User: The target is a DUF5615 domain-containing protein from Candidatus Pacearchaeota archaeon.

Target sequence: MLKTKFLSDEDVDARLVKYLIKEGVDISYGEKGLNNSKLYSFACEENRAILTRDKDFLNTEFFSASNLPLILVLRIHPPELSKLKPKVLNFIKNLSEDKLRKTWELREEGAILVGT

Starting antibody Fv, numbered sequentially along each chain: VH: QVQLVESGPGRVKPSQTLSLTCTVSGDSISRRGYLWNWIRQPAGKELEWIGRINSGGDPSYNPSLKSRVTISVDRSKNEFSLTLNSVTAADTAVYFCGRKKHGEGISYWGQGTLVTVSS VL: AIQMTQSPSTLSASVGDRVTITCRASQDVYEELAWYQQKPGKAPKLLIYDASTLQSGVPTRFSGSGSGTEFTLTISSLQPDDFASYYCQQILTLYTFGRGTKVEIK

Predicted complex (target, then binder):
Amino acid sequence: MLKTKFLSDEDVDARLVKYLIKEGVDISYGEKGLNNSKLYSFACEENRAILTRDKDFLNTEFFSASNLPLILVLRIHPPELSKLKPKVLNFIKNLSEDKLRKTWELREEGAILVGT
Amino acid sequence: QVQLVESGPGRVKPSQTLSLTCTVSGDSISRRGYLWNWIRQPAGKELEWIGRINSGGDPSYNPSLKSRVTISVDRSKNEFSLTLNSVTAADTAVYFCGRKKHGEGISYWGQGTLVTVSS
Amino acid sequence: AIQMTQSPSTLSASVGDRVTITCRASQDVYEELAWYQQKPGKAPKLLIYDASTLQSGVPTRFSGSGSGTEFTLTISSLQPDDFASYYCQQILTLYTFGRGTKVEIK
């Protein structure tokens, strides 16, 4: 299992988070009601990657990934669990150092590096 | 009730390693939700954040010092420490340790300890 | 790293004056900003965090405002105990301090 720990935004389906926990991923939710800057600061402080559906995290000028393991923004529509579970788990299980400190957009067609 | 106390040698020779310990009382360094910080201040100059460590032992450092600095925890002694390698006269400063709560500022500080880098 | 530009560097004032200190961030830090007071030979004391939230035990003559890149600390009526140095610090990530403002007696 990878060392990368995750912090989930509250907009991520709890059933997905529960599945990832069962598969050995260290992932938890942030406190309820945190705005994006608080979630980001907390993730940096706890050395946790962010898992979110909030497209605001695609703005790398505001949410630089250089200070936490990575940012993973889920962009699969509709957000069917049967599609999300394998794609998210595969991304996490196949993490390598070259994916760290970067923002990733997870689409149907795969993970896409968000431009600097 | 929470108290932080810096300790270590007051003088370090150039090119050697500065080592400091912050002893925490009235709180557990393993408590979640807190960050344990090192800050320094040269005489008559500005505060400089050196780095922090969380309860899980994950450190983060000021980029200007990152190549020389290590922060670590000793949970059995309820302490956290600072190591700064290859010191010069520019590293002469008062060194503070501090506790930050997530989402807040550094509300508990040690009294500070002067470290002089000289031959 | 996020740079914090604080002004003025030194300020002369009399008891009773309204004092304003500004702090600018090199990038958006939202409301993630703290203010500290420091007297010679002492550790800093937290006054304000989250740009405008007063730390417990801090007099209400201290107030903070701003968001994004520009922030202000205000002392509404300067008291003798308020002659000190003041520092801002961004607390979004890697907690950069401003260079400080020394408030001196006029």

All structures and binding effects discussed here are computed, not measured in a laboratory.

The first candidate swaps light Leu92 to Val. This CDR-L3 leucine rests against target Ser37 and Tyr40, and its backbone hydrogen-bonds to Ser41. Would the variant lose grip on the target?

Model: Yes, its grip is predicted to loosen. Valine keeps only the Tyr40 contact, probably because it is too short to lie along this target helix as leucine does. The starting design remains the baseline.

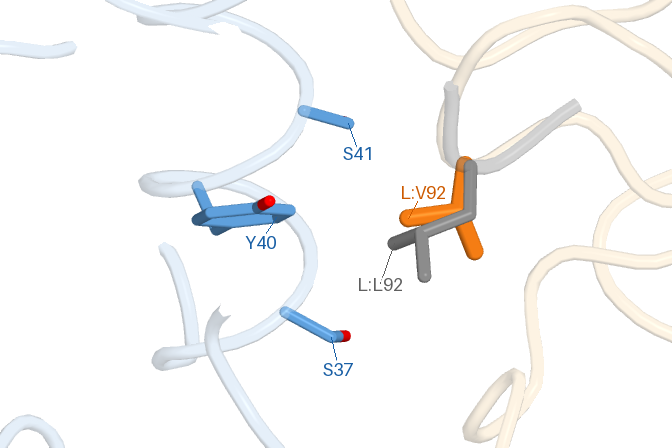
Light Leu92 to Val near target Ser37, Tyr40 and Ser41, with the old side chain gray, the new one orange and target residues blue. Dashes in these pictures mark polar contacts in a single prediction; some don't hold up in repeat predictions, and the text doesn't count them.

User: Heavy Asn54, in CDR-H2, hydrogen-bonds to the backbone of target Glu45. How would you classify the effect of Asn54 to Ser on binding?

Model: Sharply decreased, in the prediction. The antibody has no reliable modelled placement, so new contacts cannot be read. Serine may be too short to make the same bond. Asn54 stays.

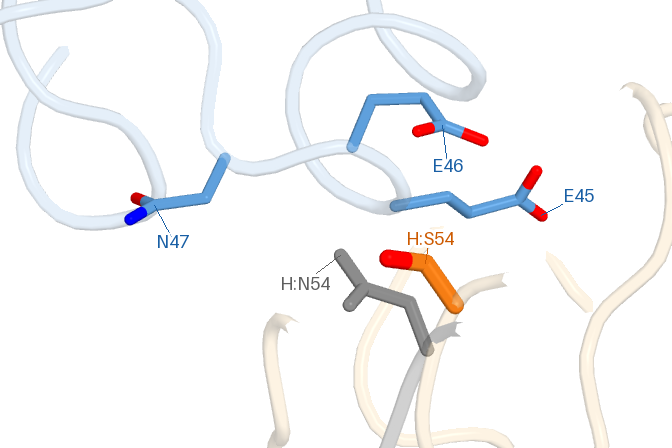
Heavy Asn54 to Ser near target Glu45, Glu46 and Asn47.

User: Would you expect light Leu92 to Arg, at the position touching target Ser37, Tyr40 and Ser41, to destabilise the complex?

Model: No, the complex is predicted to be stabilised, and this becomes the baseline. Arginine retains the Tyr40 and Ser41 contacts, hydrogen-bonds to Ser37, and reaches target Phe62, touching it and bonding to its backbone. Its length and polar tip probably let it span helix and loop.

Other contacts shift too. Heavy Arg32 gains a salt bridge to target Glu46, while light Glu32 loses one to target Lys38 and gains a hydrogen bond to Ser41.

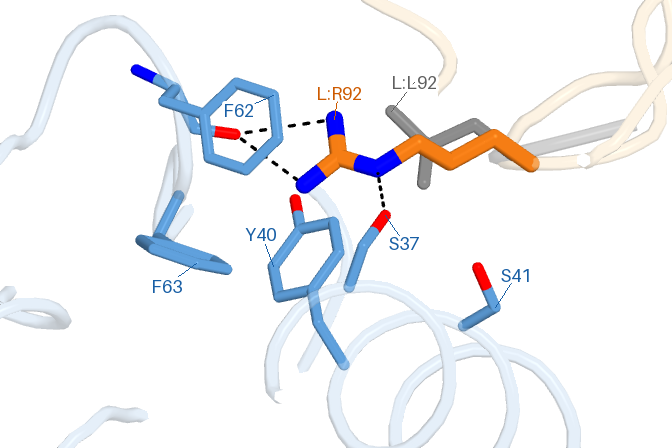
Light Leu92 to Arg near target Ser37, Tyr40, Ser41, Phe62 and Phe63.

User: Heavy Asp58, in CDR-H2, forms a salt bridge with target Lys5 and touches and hydrogen-bonds to Asn47. Would Asp58 to Thr loosen the grip?

Model: No, the predicted grip stays about the same. Threonine still touches Asn47 but makes neither polar bond, suggesting that those bonds add little net strength. The baseline keeps Asp58.

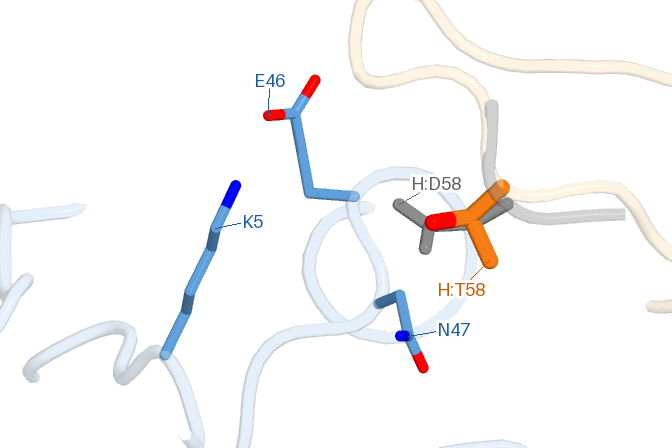
Heavy Asp58 to Thr near target Lys5, Glu46 and Asn47.

User: Heavy Leu35, in CDR-H1, lies against target Glu45. Does Leu35 to Asp increase binding, decrease it or leave it unchanged?

Model: Predicted binding decreases greatly, and the model finds no convincing arrangement for the complex. Aspartate probably puts a repelling negative charge beside Glu45 while removing a nonpolar contact. Leu35 stays.

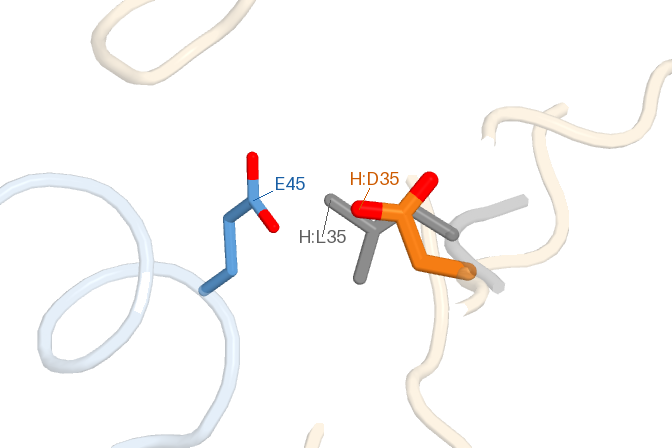
Heavy Leu35 to Asp near target Glu45.

User: Heavy Arg32, also in CDR-H1, has its salt bridge to target Glu46 but sits close to the positive target Arg48. Would Arg32 to Lys destabilise the complex?

Model: No, the model favors the resulting complex, so Lys32 joins the baseline. The lysine makes no persistent target contact. Relief from repulsion by Arg48 may outweigh the lost salt bridge.

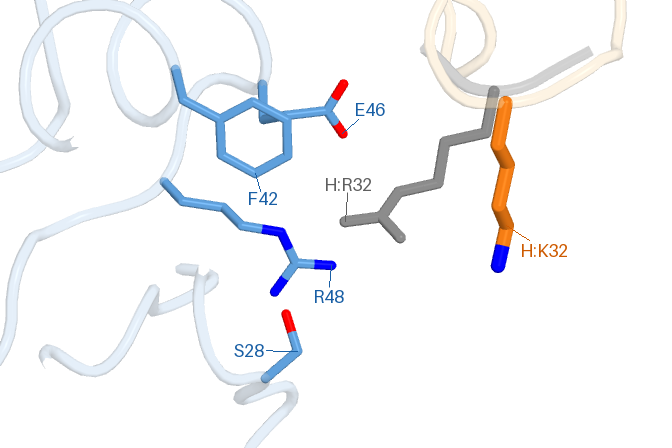
Heavy Arg32 to Lys near target Phe42, Glu46 and Arg48.

User: With heavy Lys32 making no lasting target contact, would Lys32 to Ser cost any grip?

Model: No, the computed grip is essentially unchanged. Serine also stays clear of the target, which suggests that the earlier gain comes from removing arginine rather than adding lysine. The baseline keeps Lys32.

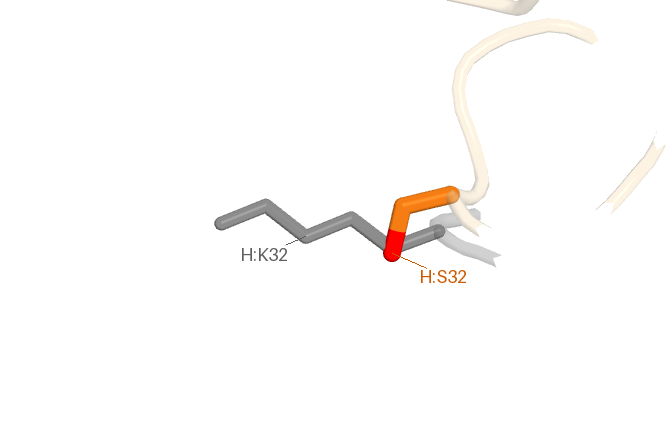
Heavy Lys32 to Ser, with no target residue close enough to be drawn.

User: Heavy His102, in CDR-H3, touches target Phe42, Glu45 and Glu46 and hydrogen-bonds to both glutamates. Classify the effect of His102 to Asn.

Model: A large predicted decrease in binding. Asparagine touches Glu45 and bonds to Glu46, but loses Phe42 and the bond to Glu45. New backbone bonds from heavy Gly103 to target Lys38 and Glu45 do not compensate, and light Glu31 loses contact with Lys38. Histidine's ring probably supplies a combination of packing and hydrogen bonding that the smaller amide cannot. His102 stays.

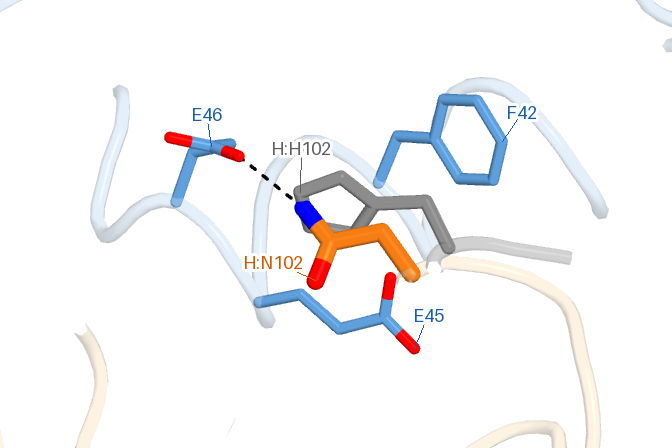
Heavy His102 to Asn near target Phe42, Glu45 and Glu46.

User: Light Arg92 contacts target Ser37, Tyr40, Ser41 and Phe62. On the present baseline, would Arg92 to Leu destabilise the complex?

Model: Yes, the prediction is a less stable complex. Leucine resumes its original contacts and light Glu32 regains its salt bridge to target Lys38, but the Phe62 contacts and the bond to Ser37 go. Arginine's reach seems worth more, so it stays.

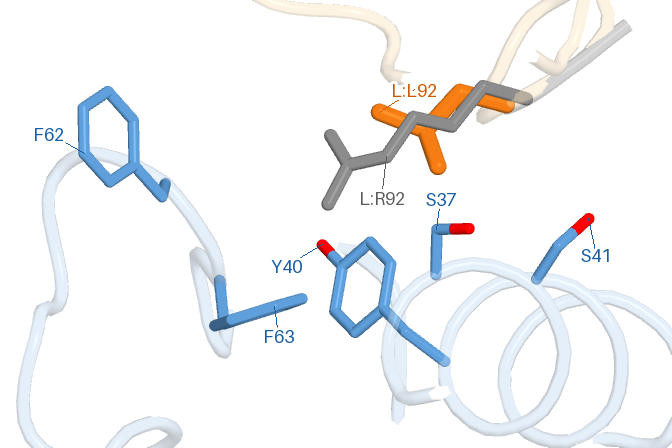
Light Arg92 to Leu near target Ser37, Tyr40, Ser41, Phe62 and Phe63.

User: Would heavy Leu35 to Lys, at the position lying against target Glu45, weaken the antibody's hold?

Model: Yes, the modelled hold weakens. Lysine touches Glu45 and forms salt bridges with it and Glu46, but heavy His102 loses its contacts with Glu46, and light Glu31 its bond to target Asn35. Lysine may compete with the histidine for the same glutamate. Leucine, which fares better than either charge, stays.

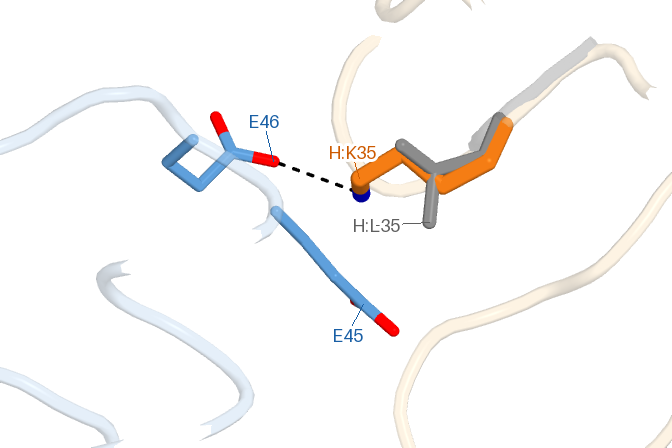
Heavy Leu35 to Lys near target Glu45 and Glu46.

User: Light Tyr95, in CDR-L3, presses against target Glu45 and hydrogen-bonds to it. How do you classify Tyr95 to Gly?

Model: Binding is predicted to decrease. Glycine has no stable target contact, and losing both the ring and its hydroxyl likely leaves Glu45 less well enclosed. The baseline keeps Tyr95.

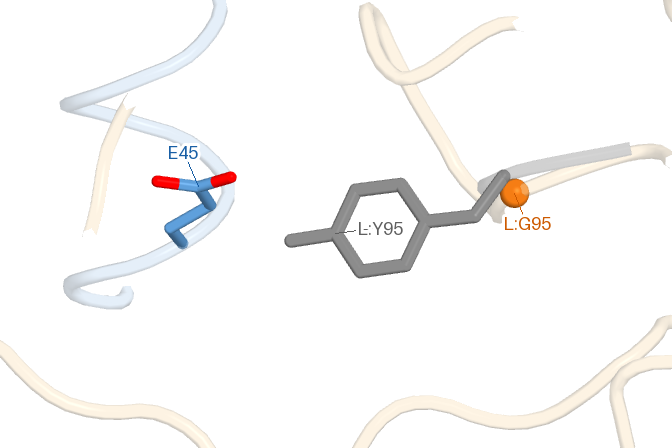
Light Tyr95 to Gly near target Glu45.

User: Light Glu31, in CDR-L1, hydrogen-bonds to target Asn35 and lies against Lys38, forming a salt bridge. Would you expect Glu31 to Lys to destabilise the complex?

Model: No, it is predicted to stabilise it, and this becomes the baseline. Lys31 has no sustained target contact. Light Tyr30 now lies against target Lys38, while light Arg92 loses its backbone bond to Ser41. The tyrosine contact may help, but these changes do not clearly explain the gain.

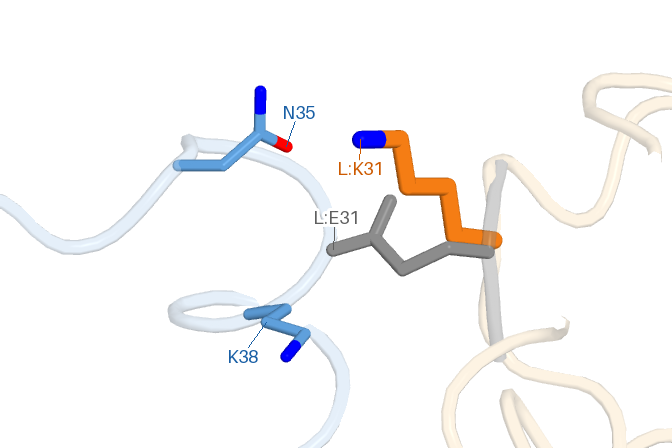
Light Glu31 to Lys near target Asn35 and Lys38.

User: Light Arg92 now touches target Tyr40 and Phe62 and bonds to Ser37 and the Phe62 backbone. Would Arg92 to Ala lose grip?

Model: Yes, the predicted grip loosens greatly. Alanine only grazes Tyr40 and Ser41. Light Tyr30 loses target Lys38, and light Glu32 trades its bonds to Ser37 and Ser41 for a Lys38 salt bridge. A methyl group probably leaves too much of this patch uncovered. Arg92 stays.

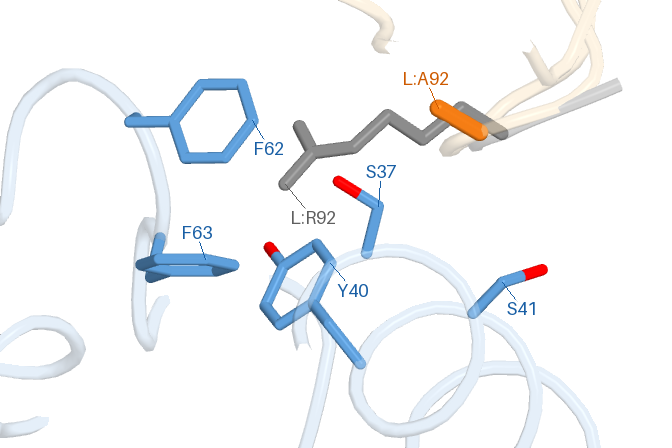
Light Arg92 to Ala near target Ser37, Tyr40, Ser41, Phe62 and Phe63.

User: Classify light Arg92 to Lys, which keeps the charge at the position spanning target Ser37, Tyr40 and Phe62.

Model: Predicted binding decreases. Lysine preserves the Tyr40 and Phe62 contacts, including the backbone bond, but misses Ser37, and light Tyr30 loses target Lys38. Arginine's broad guanidinium group can probably bridge partners that lysine's amino group cannot. The baseline is unchanged.

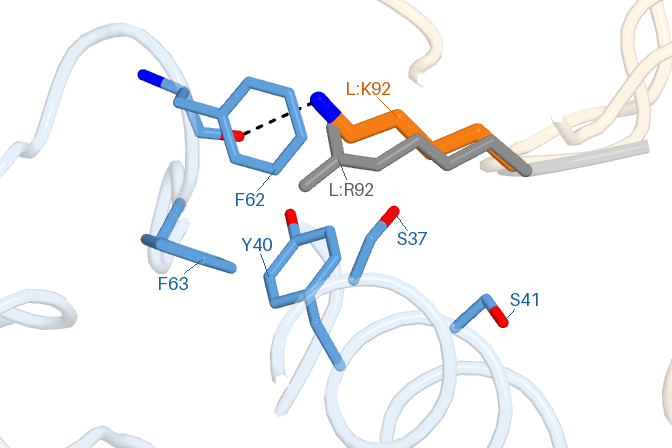
Light Arg92 to Lys near target Ser37, Tyr40, Ser41, Phe62 and Phe63.

User: Light Tyr95 still touches and hydrogen-bonds to target Glu45. Would Tyr95 to Ser, which keeps a hydroxyl, destabilise the complex?

Model: Yes, the modelled complex is less stable. Serine makes no lasting target contact, and heavy Arg52 loses its bond to the backbone of target Cys44. As with glycine, the likely problem is reach, since tyrosine's ring carries its hydroxyl out to Glu45. Tyr95 stays.

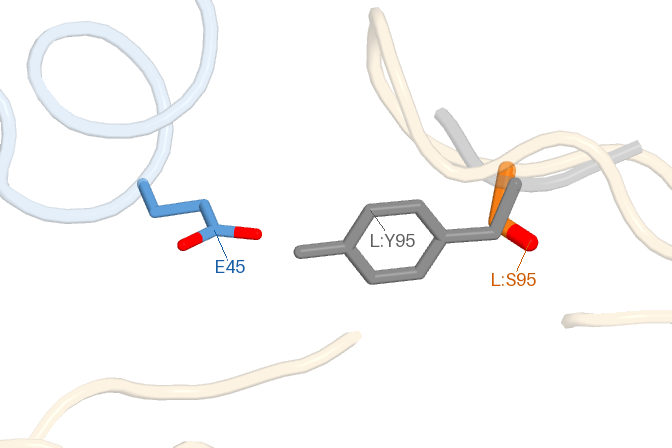
Light Tyr95 to Ser near target Glu45.

User: With light Lys31 in the baseline, would light Arg92 to Leu, at the position contacting target Ser37, Tyr40 and Phe62, lose grip?

Model: Yes, the predicted grip loosens here too. Leucine touches Ser37 and Tyr40 and makes the backbone bond to Ser41, but misses Phe62. Light Tyr30 shifts from target Asn35 and Lys38 to Phe63, and light Glu32 trades its Ser41 bond for the Lys38 salt bridge. Arginine's advantage seems to hold on either background, and it stays.

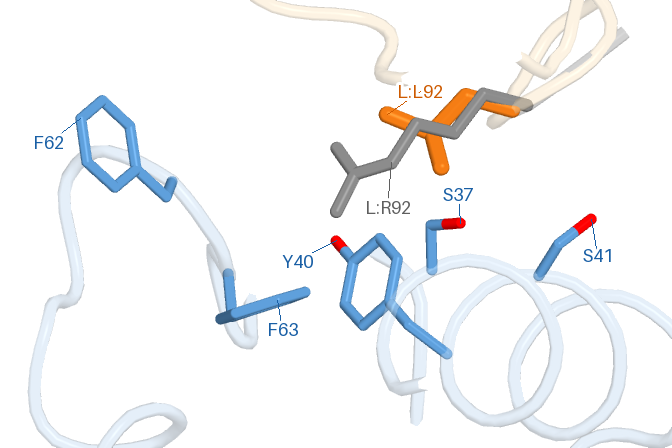
Light Arg92 to Leu near target Ser37, Tyr40, Ser41, Phe62 and Phe63.

User: Which design is best overall?

Model: The one combining light Leu92 to Arg, heavy Arg32 to Lys and light Glu31 to Lys. It is predicted to bind far better than the start, with a confidently modelled interface.

Final sequence: VH: QVQLVESGPGRVKPSQTLSLTCTVSGDSISRKGYLWNWIRQPAGKELEWIGRINSGGDPSYNPSLKSRVTISVDRSKNEFSLTLNSVTAADTAVYFCGRKKHGEGISYWGQGTLVTVSS VL: AIQMTQSPSTLSASVGDRVTITCRASQDVYKELAWYQQKPGKAPKLLIYDASTLQSGVPTRFSGSGSGTEFTLTISSLQPDDFASYYCQQIRTLYTFGRGTKVEIK

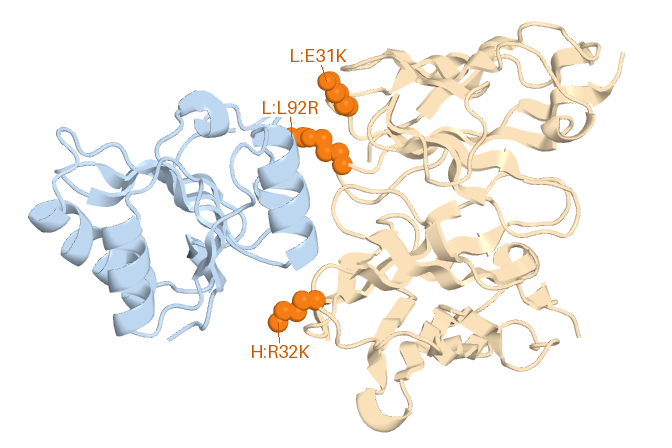
The whole final complex, with the target pale blue, the antibody pale orange and side chains that differ from the start as orange spheres.

User: What does this target want from a binder?

Model: The predictions favor close coverage of the target helix from Ser37 to Glu46, especially Glu45. Around that glutamate they favor nonpolar leucine at heavy 35, asparagine's amide at heavy 54, histidine's polar ring at heavy 102 and tyrosine's long reach at light 95. Heavy Arg52 and Lys100 also contact it, though neither is tested by a swap.

At light 92 they favor arginine, which links target Ser37 and Tyr40 to the Phe62 loop. Lysine, leucine, valine and especially alanine do less well. Heavy 58 accepts aspartate or threonine, heavy 32 does better with lysine or serine than with arginine near target Arg48, and light 31 does better with lysine than glutamate.

The predictions argue against shrinking the central side chains, placing either charge at heavy 35, or judging a swap by salt bridges alone. Here, a lost salt bridge can accompany better predicted binding, and a new one can come at a neighbour's expense.